# An antibody against the helical face of a protein adenylyltransferase

An aspartate near the end of a target helix took hydrogen bonds from both side chain and backbone of the starting antibody's heavy CDR3. The target was a protein adenylyltransferase from Methanomicrobiales, and the binder was an Fv. All structures and outcomes here were computed, not measured.

Target: MVSIAVTTIIRKGRGGEDLRRLEEHLTILRESFGVRRIGIFGSVARGEETPASDIDILVEFARGRATFQNFMSLIAYLEDLFGRKVDVVTTGGIDPYLRPYTLREVIWCEA

Starting design: VH: QVQLQESGPGLVAPSQSLSITCTVSGFELDNYSMNWVRQPPGKGLEWLGMITRSGNTLYNSALKSRLSISKDNSKSQVFLKMNSLHTDDTARYYCARMSIHDGAYWGQGTTLTVSS VL: DIVLTQSPASLSASVGETVTITCRASGNVGIGLAWYQQKQGKSPQLLVYSRSKLHDGVPSRFSGSGSGTQYSLKINSLQPEDFGSYYCQHRGFIPYTFGGGTKLEIK

Predicted complex (target, then binder):
Amino acid sequence: MVSIAVTTIIRKGRGGEDLRRLEEHLTILRESFGVRRIGIFGSVARGEETPASDIDILVEFARGRATFQNFMSLIAYLEDLFGRKVDVVTTGGIDPYLRPYTLREVIWCEA
Amino acid sequence: QVQLQESGPGLVAPSQSLSITCTVSGFELDNYSMNWVRQPPGKGLEWLGMITRSGNTLYNSALKSRLSISKDNSKSQVFLKMNSLHTDDTARYYCARMSIHDGAYWGQGTTLTVSS
Amino acid sequence: DIVLTQSPASLSASVGETVTITCRASGNVGIGLAWYQQKQGKSPQLLVYSRSKLHDGVPSRFSGSGSGTQYSLKINSLQPEDFGSYYCQHRGFIPYTFGGGTKLEIK
Repeated sequence: MVSIAVTTIIRKGRGGEDLRRLEEHLTILRESFGVRRIGIFGSVARGEETPASDIDILVEFARGRATFQNFMSLIAYLEDLFGRKVDVVTTGGIDPYLRPYTLREVIWCEA
Repeated sequence: QVQLQESGPGLVAPSQSLSITCTVSGFELDNYSMNWVRQPPGKGLEWLGMITRSGNTLYNSALKSRLSISKDNSKSQVFLKMNSLHTDDTARYYCARMSIHDGAYWGQGTTLTVSS
Repeated sequence: DIVLTQSPASLSASVGETVTITCRASGNVGIGLAWYQQKQGKSPQLLVYSRSKLHDGVPSRFSGSGSGTQYSLKINSLQPEDFGSYYCQHRGFIPYTFGGGTKLEIK
């Protein structure tokens, strides 16, 4: 888990803009894509991103919504939203060896 | 300046295949998803499918078994292939770049007639 | 899939009138709603995207509004060049879909 102090710094920086943009769209993410939780991890969550960096997204879908069509539709939506490449990983799809580290690193969107 | 131009065969017999090329300029295909849309004469618009910036393809489910979309980023070209043509496939075919935040850019379209 | 129901299917109006075309979605489409004008024999021309943003060069008499499942295109002070067909489009998520169209005829 990223510490509260580190989370505050990230929310104020460039990663914070990415996170806020994601938070502004939570209603459509929940209603149309069946998203239960969504967050940012990777270089953006660590404060190491560049303007060209990919955005790593961790998503948890509601039951029955983790379909290929919905997943690809979500990727297309998020790439359009951010104007750059987005890598989406589901909570069930995290590499088992990386799962504890990814889950500690992720900054979840707040309602 | 964003430009899109479709080119295709014009007239094709039933049961044959359609191949249409969309040539783009003013942007890099690596950075945008590209869409195909058709419009039968006197009818509305029907989305056929898309190819994402990363090359993944998604299709209208009613047509999925007959459609193939591909691209060549180095040639700035997107391709639509449709197999097993019927007379009902007669339409004007468009490629389009669509973005929630940047609007949409359409080609002029190319007319396909499927007739004996 | 999102079904878009446009109303009315056709409309006759006089120059100078204000008209409203509606687009009802079978589910929430968010900001992914666009409006097009299409003249006979021509490609669709974007009027409004992201629900309410006017495309460059579109006269300010056009406006889009709505949220959730209800969306409208309003044309203030109708001009002779505004006749043609109008389509709404969902492109918030795939599959993208279009409304059935509204044919606008000038009296």

Numbering runs sequentially along each chain. Antibody residues are marked heavy or light, and unmarked residues belong to the target.

The aspartate was D80, held by heavy S99 and I100. Heavy CDR2 lay across M72, E79 and R84, while light CDR3 met S32, F33, Q69 and S73. Each step was made from, and compared with, the best design so far.

## Light CDR3 beside F33 and S73

Light F93L was predicted to be strongly favorable for binding. The phenylalanine had rested against S32 and F33, whereas the leucine kept only F33, and heavy R53 lost its hydrogen bond to the R84 backbone. These losses do not explain the gain, although a smaller, flexible hydrophobic side chain may have fitted more easily beside F33. The substitution was carried forward.

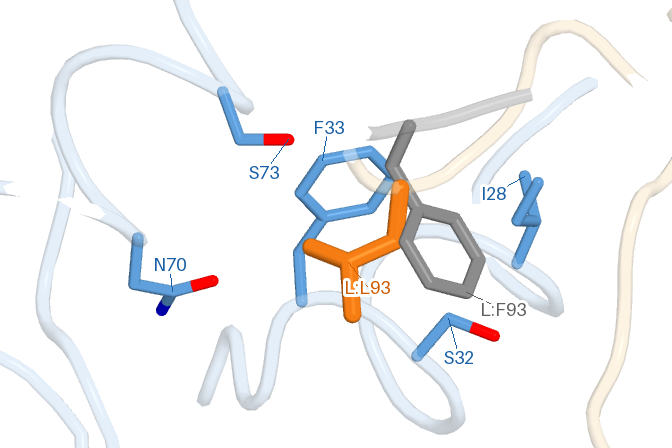
Light F93L near I28, S32, F33, N70 and S73, with the old side chain gray, the new one orange and target residues blue. Only one of the repeated predictions is pictured each time, with dashes for its possible hydrogen bonds; some don't hold up in repeat predictions, and the text doesn't count them.

Our calculations indicated that light G30D/R91L/I94F was roughly neutral toward complex formation. Where glycine had only brushed I28, light D30 packed against it and hydrogen-bonded to H25. Light L91 gave up the arginine's marginal contact with D80, and light F94 kept the isoleucine's packing and backbone hydrogen bond at S73. The added contacts brought no net benefit, and the set was dropped.

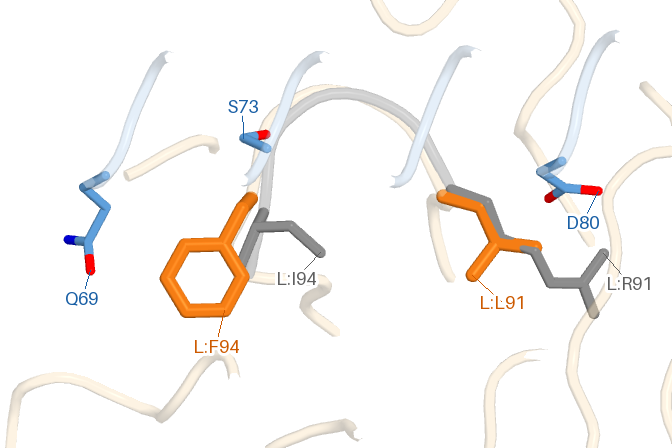
Light I94F and R91L with Q69, S73 and D80.

## Heavy CDR2 at E79 and the loop beyond

Given heavy R53Y/S54T with light G27E/I94L, the model expected greatly diminished binding. Heavy R53 had lain against R84 and light I94 against S73, while heavy S54 and light G27 had scarcely reached the target. The variant could not be placed reliably, so no single substitution could be blamed, and none was kept.

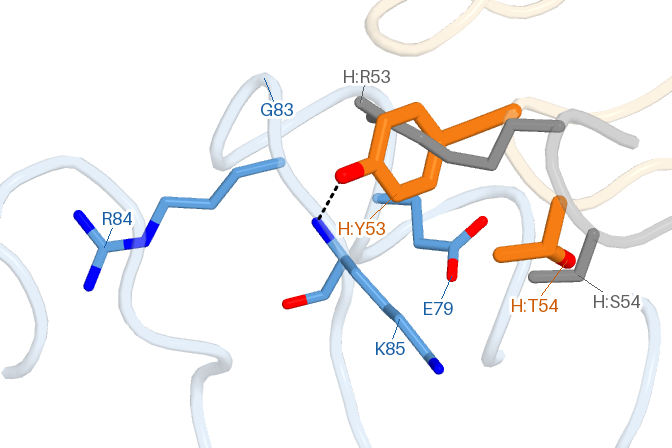
Heavy R53Y and S54T with E79, G83, R84 and K85.

For binding, heavy R53I with light G30N/G92F was predicted to be beneficial. Heavy I53 spread across E79, G83, R84 and K85 and made a backbone hydrogen bond to E79. Nearby, heavy S54 gained hydrogen bonds to E79, and heavy N31 to the G83 backbone. Removing a positive charge from beside R84 and K85 plausibly let the loop settle.

Light F92 filled space that glycine had left open among I28, S32, F33 and Y77, a largely hydrophobic patch suited to an aromatic ring. Light N30 packed on I28, while light N28 lost its hold on I28 and S32, and heavy I100 its packing on D80. The credit could not be divided, and all three substitutions were carried forward.

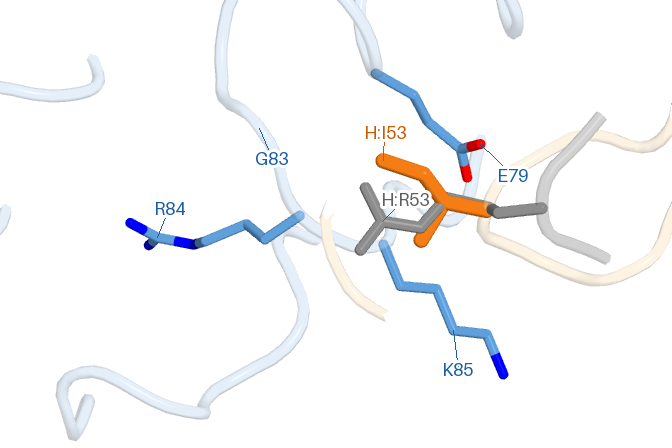
Heavy R53I with E79, G83, R84 and K85.

## Heavy CDR3 at D80

Heavy S99E was computed to be unfavorable for binding. The serine had hydrogen-bonded to D80, whereas the glutamate pressed a second negative charge against it. Repulsion and the lost bond were the likely causes, so the serine stayed.

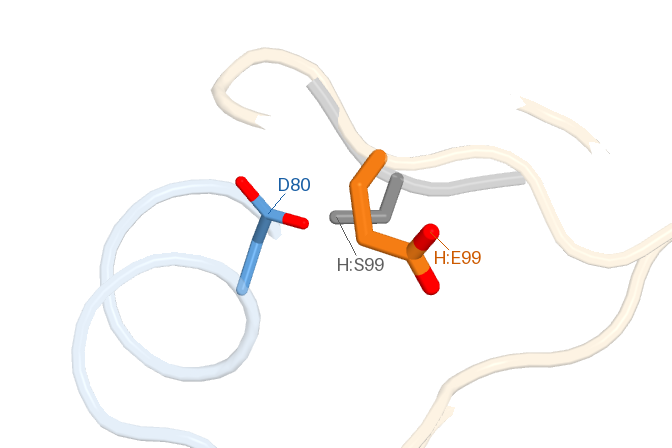
Heavy S99E beside D80.

## Around F33, M72 and K85

Our calculations indicated that heavy L58P with light F92R/L93V/I94F disfavored complex formation. Heavy P58 gave up the leucine's contacts with F68 and M72. Light R92 traded the ring's broad packing for a hydrogen bond to the S32 backbone and approached the like charge of R65, while light V93 no longer reached F33. Heavy I53 also lost its bond to E79. Light F94 added contacts with Q69, M72 and A76, but the losses apparently outweighed them, and the set was discarded.

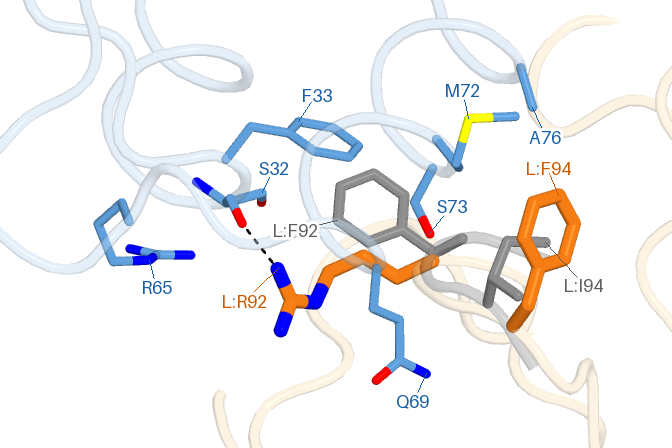
Light F92R and I94F with S32, F33, R65, Q69, M72, S73 and A76.

With heavy N31L/S54T/L58I, the model expected much weaker binding. Leucine at heavy 31 had no amide to bond with the G83 backbone. Heavy T54 still touched K85 but lost the serine's hydrogen bonds to E79, and heavy I58 left F68 and only grazed M72. Heavy I53 also loosened from E79 and G83. Even conservative exchanges seemed able to disturb this closely fitted region, and none was retained.

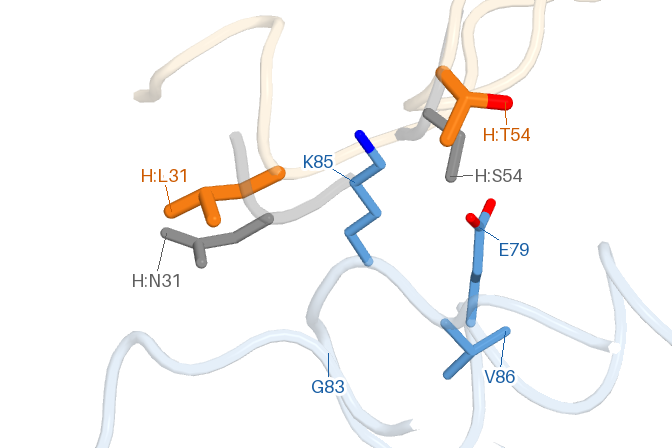
Heavy S54T and N31L with E79, G83, K85 and V86.

Heavy T52M was predicted to be about neutral for binding. Threonine had hardly touched E79, while the longer methionine reached the nonpolar surface of M72, I75 and A76. However, heavy S54 lost its hydrogen bonds to E79, and heavy N56 its contact with M72. Gain and loss appeared to cancel, leaving the best design so far unchanged.

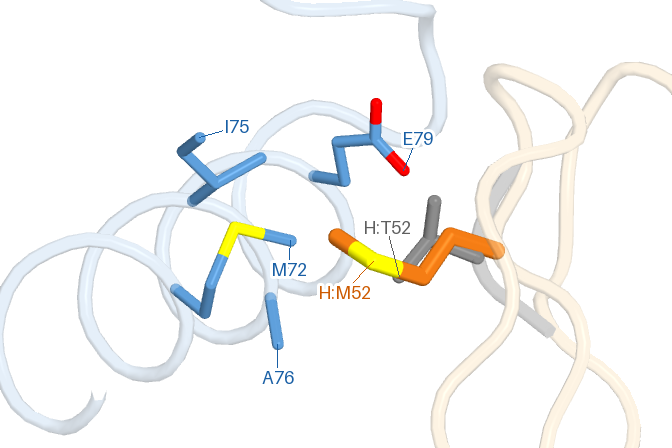
Heavy T52M with M72, I75, A76 and E79.

## The heavy loops along E79 and D80

Heavy I53L/S54Y/L58R/S99P was predicted to be strongly unfavorable for binding. The original residues had held E79, the following loop, F68, M72 and D80, and no dependable complex emerged without them. Tyrosine may have been too large for the serine's place, and proline had no hydroxyl to offer D80, but the causes could not be separated. The set was dropped.

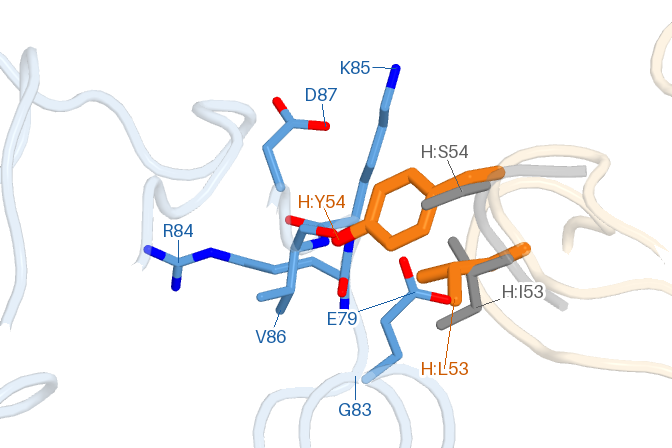
Heavy I53L and S54Y, laid onto the earlier design's pose, with E79, G83, R84, K85, V86 and D87.

Our calculations indicated that heavy T52Y/I53P/I100T strongly disfavored complex formation. Again the binding geometry was uncertain. Heavy T52 had contributed little, but heavy I53 had bonded to E79 through its backbone, and proline lacks the amide hydrogen such a bond may need. Threonine also offered less nonpolar surface than heavy I100 had presented to Y77. These remained conjectures, and the variant was set aside.

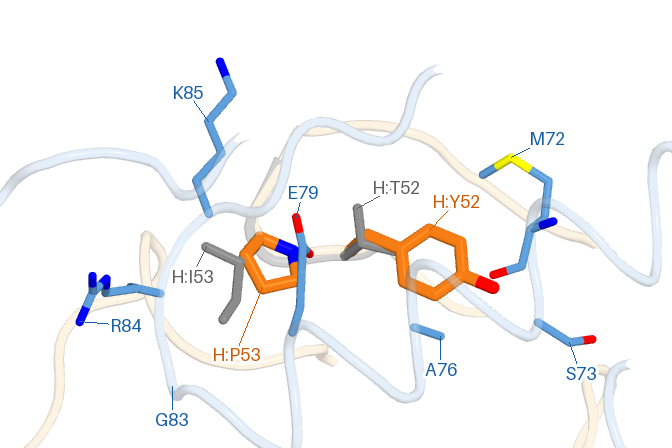
Heavy I53P and T52Y, laid onto the earlier design's pose, with M72, S73, A76, E79, G83, R84 and K85.

Given heavy I100V, the model expected essentially unaltered binding. The shorter valine lost the packing on Y77 but kept the backbone hydrogen bond to D80, and light I94 lost its packing on S73. This suggested that the Y77 contact here was dispensable. With nothing gained, isoleucine remained.

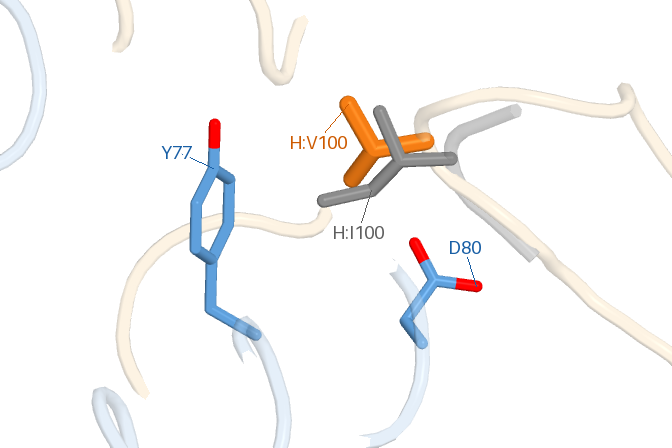
Heavy I100V with Y77 and D80.

## The CDR3 loops and their neighbors

For binding, heavy S99I/I100T with light L93V/P95V was predicted to be highly detrimental. Both heavy positions let go of D80, light V93 fell short of F33, and light V95 lost the proline's faint contact with Q69. Heavy S33 took up bonding to D80 and heavy T52 met A76, but packing on K85, M72 and S32 was lost elsewhere. The replacement contacts apparently could not compensate, and the set was discarded.

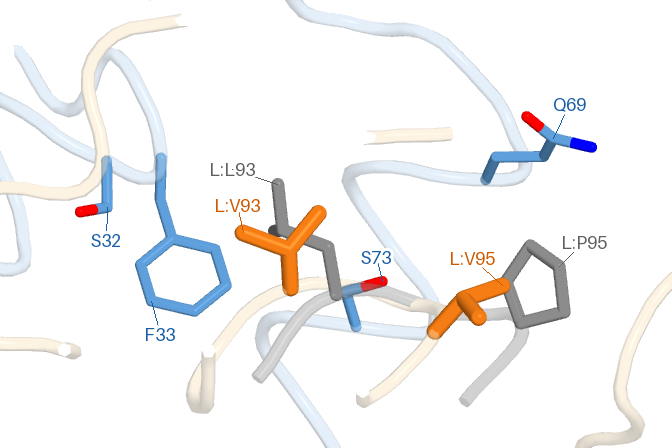
Light L93V and P95V with S32, F33, Q69 and S73.

Heavy N31L/I100N with light L93N was computed to be very unfavorable for binding. Heavy L31 again forfeited the bond to G83. Heavy N100 kept the backbone bond to D80 but left Y77, the polar light N93 only skimmed F33, and light I94 lost packing on S73. Since valine at heavy 100 had shed the Y77 contact harmlessly, the losses at G83 and F33 were likelier culprits, though burying an amide near Y77 may also have been costly. None was kept.

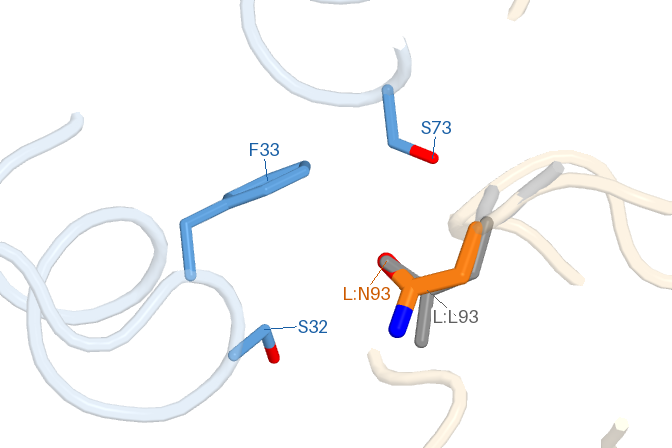
Light L93N with S32, F33 and S73.

Our calculations indicated that heavy S54I with light N30E/P95I strongly disfavored complex formation. The model found no convincing arrangement of the partners. Isoleucine lacked the hydroxyl that heavy S54 had offered E79, glutamate put a charge where light N30 had met I28, and removing light P95 may have reshaped its loop. Any of these could have contributed, and the set was dropped.

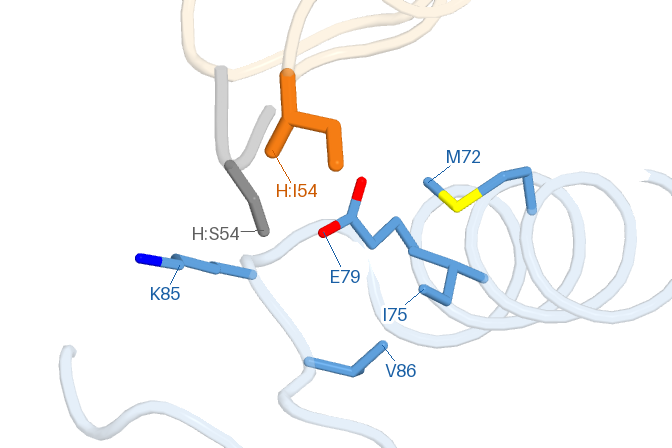
Heavy S54I with M72, I75, E79, K85 and V86.

## The helix face around M72

Given heavy T52M/N56R/M98L with light I94L, the model expected improved binding. Heavy M52 again covered M72, I75 and A76, but this time heavy S54 kept its bonds to E79. Heavy R56 reached I75 as well as M72, presumably through its long aliphatic stem. Light L94 retained the hold on S73 and added packing on M72 and a backbone hydrogen bond to Q69. Heavy L58 lost M72, and heavy L98, like the methionine before it, merely brushed D80. Fuller coverage of the helix with the polar contacts intact probably explained the gain, and all four were carried forward.

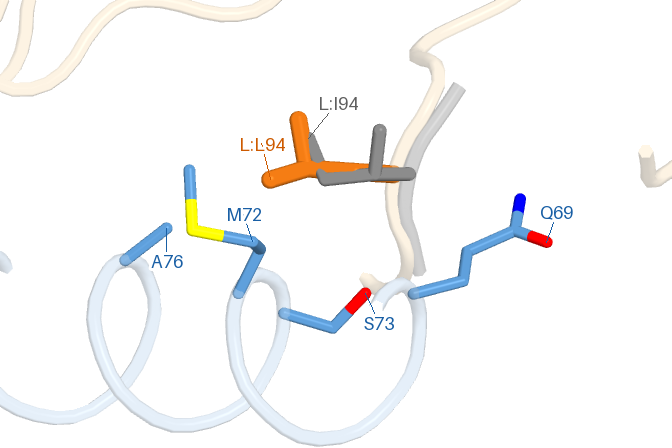
Light I94L with Q69, M72, S73 and A76.

Light L94F was predicted to be roughly neutral for binding. The ring packed on Q69 and the backbone bond to S73 survived, but the bond to Q69 and the packing on M72 and S73 did not. Heavy L58 replaced heavy M52 against M72, light N30 bonded to S32, and light I31 met I28. The contacts seemed merely redistributed, so leucine stayed.

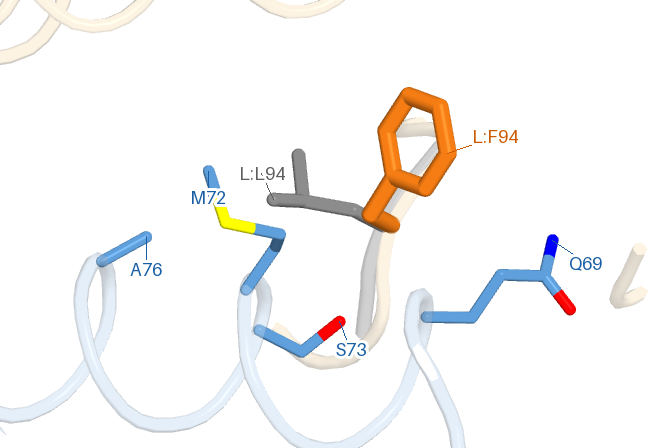
Light L94F with Q69, M72, S73 and A76.

## What the site asked of a binder

The best design overall carried heavy T52M/R53I/N56R/M98L and light G30N/G92F/F93L/I94L. It had a confidently modelled interface and was predicted to bind far better than the starting design.

Final design: VH: QVQLQESGPGLVAPSQSLSITCTVSGFELDNYSMNWVRQPPGKGLEWLGMIMISGRTLYNSALKSRLSISKDNSKSQVFLKMNSLHTDDTARYYCARLSIHDGAYWGQGTTLTVSS VL: DIVLTQSPASLSASVGETVTITCRASGNVNIGLAWYQQKQGKSPQLLVYSRSKLHDGVPSRFSGSGSGTQYSLKINSLQPEDFGSYYCQHRFLLPYTFGGGTKLEIK

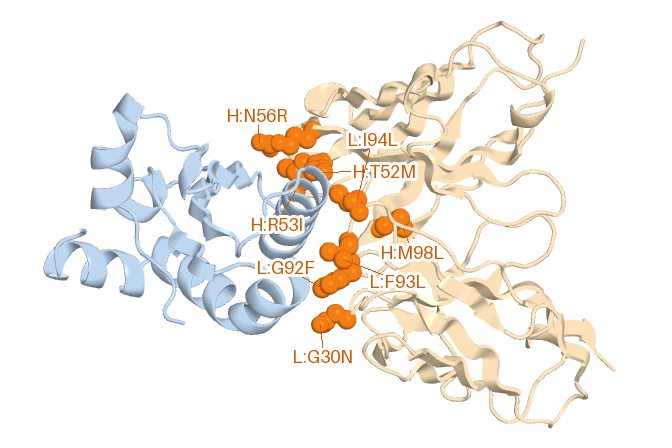
The whole final complex, with the target pale blue, the binder pale orange and side chains that differ from the start as orange spheres.

The predictions favored hydrophobic coverage of the helices. This meant an aromatic ring at light 92 against I28, F33 and Y77, leucine at light 93 beside F33, and long side chains at heavy 52 and 56 over M72 and I75, with heavy L58 on F68. Light 94 accepted leucine or phenylalanine, and heavy 100 isoleucine or valine, with their backbones bonded to S73 and D80 respectively.

At the end of the helix, the predictions favored heavy I53 across E79 and the following loop, supported by small polar residues: heavy S54 for E79, heavy S99 for D80 and heavy N31 for the G83 backbone. They argued against a negative charge beside D80. Less certainly, because those substitutions came in groups, they also argued against arginine at light 92, valine or asparagine at light 93, proline at heavy 53, and replacing the small hydrogen-bonding residues with bulkier or nonpolar ones.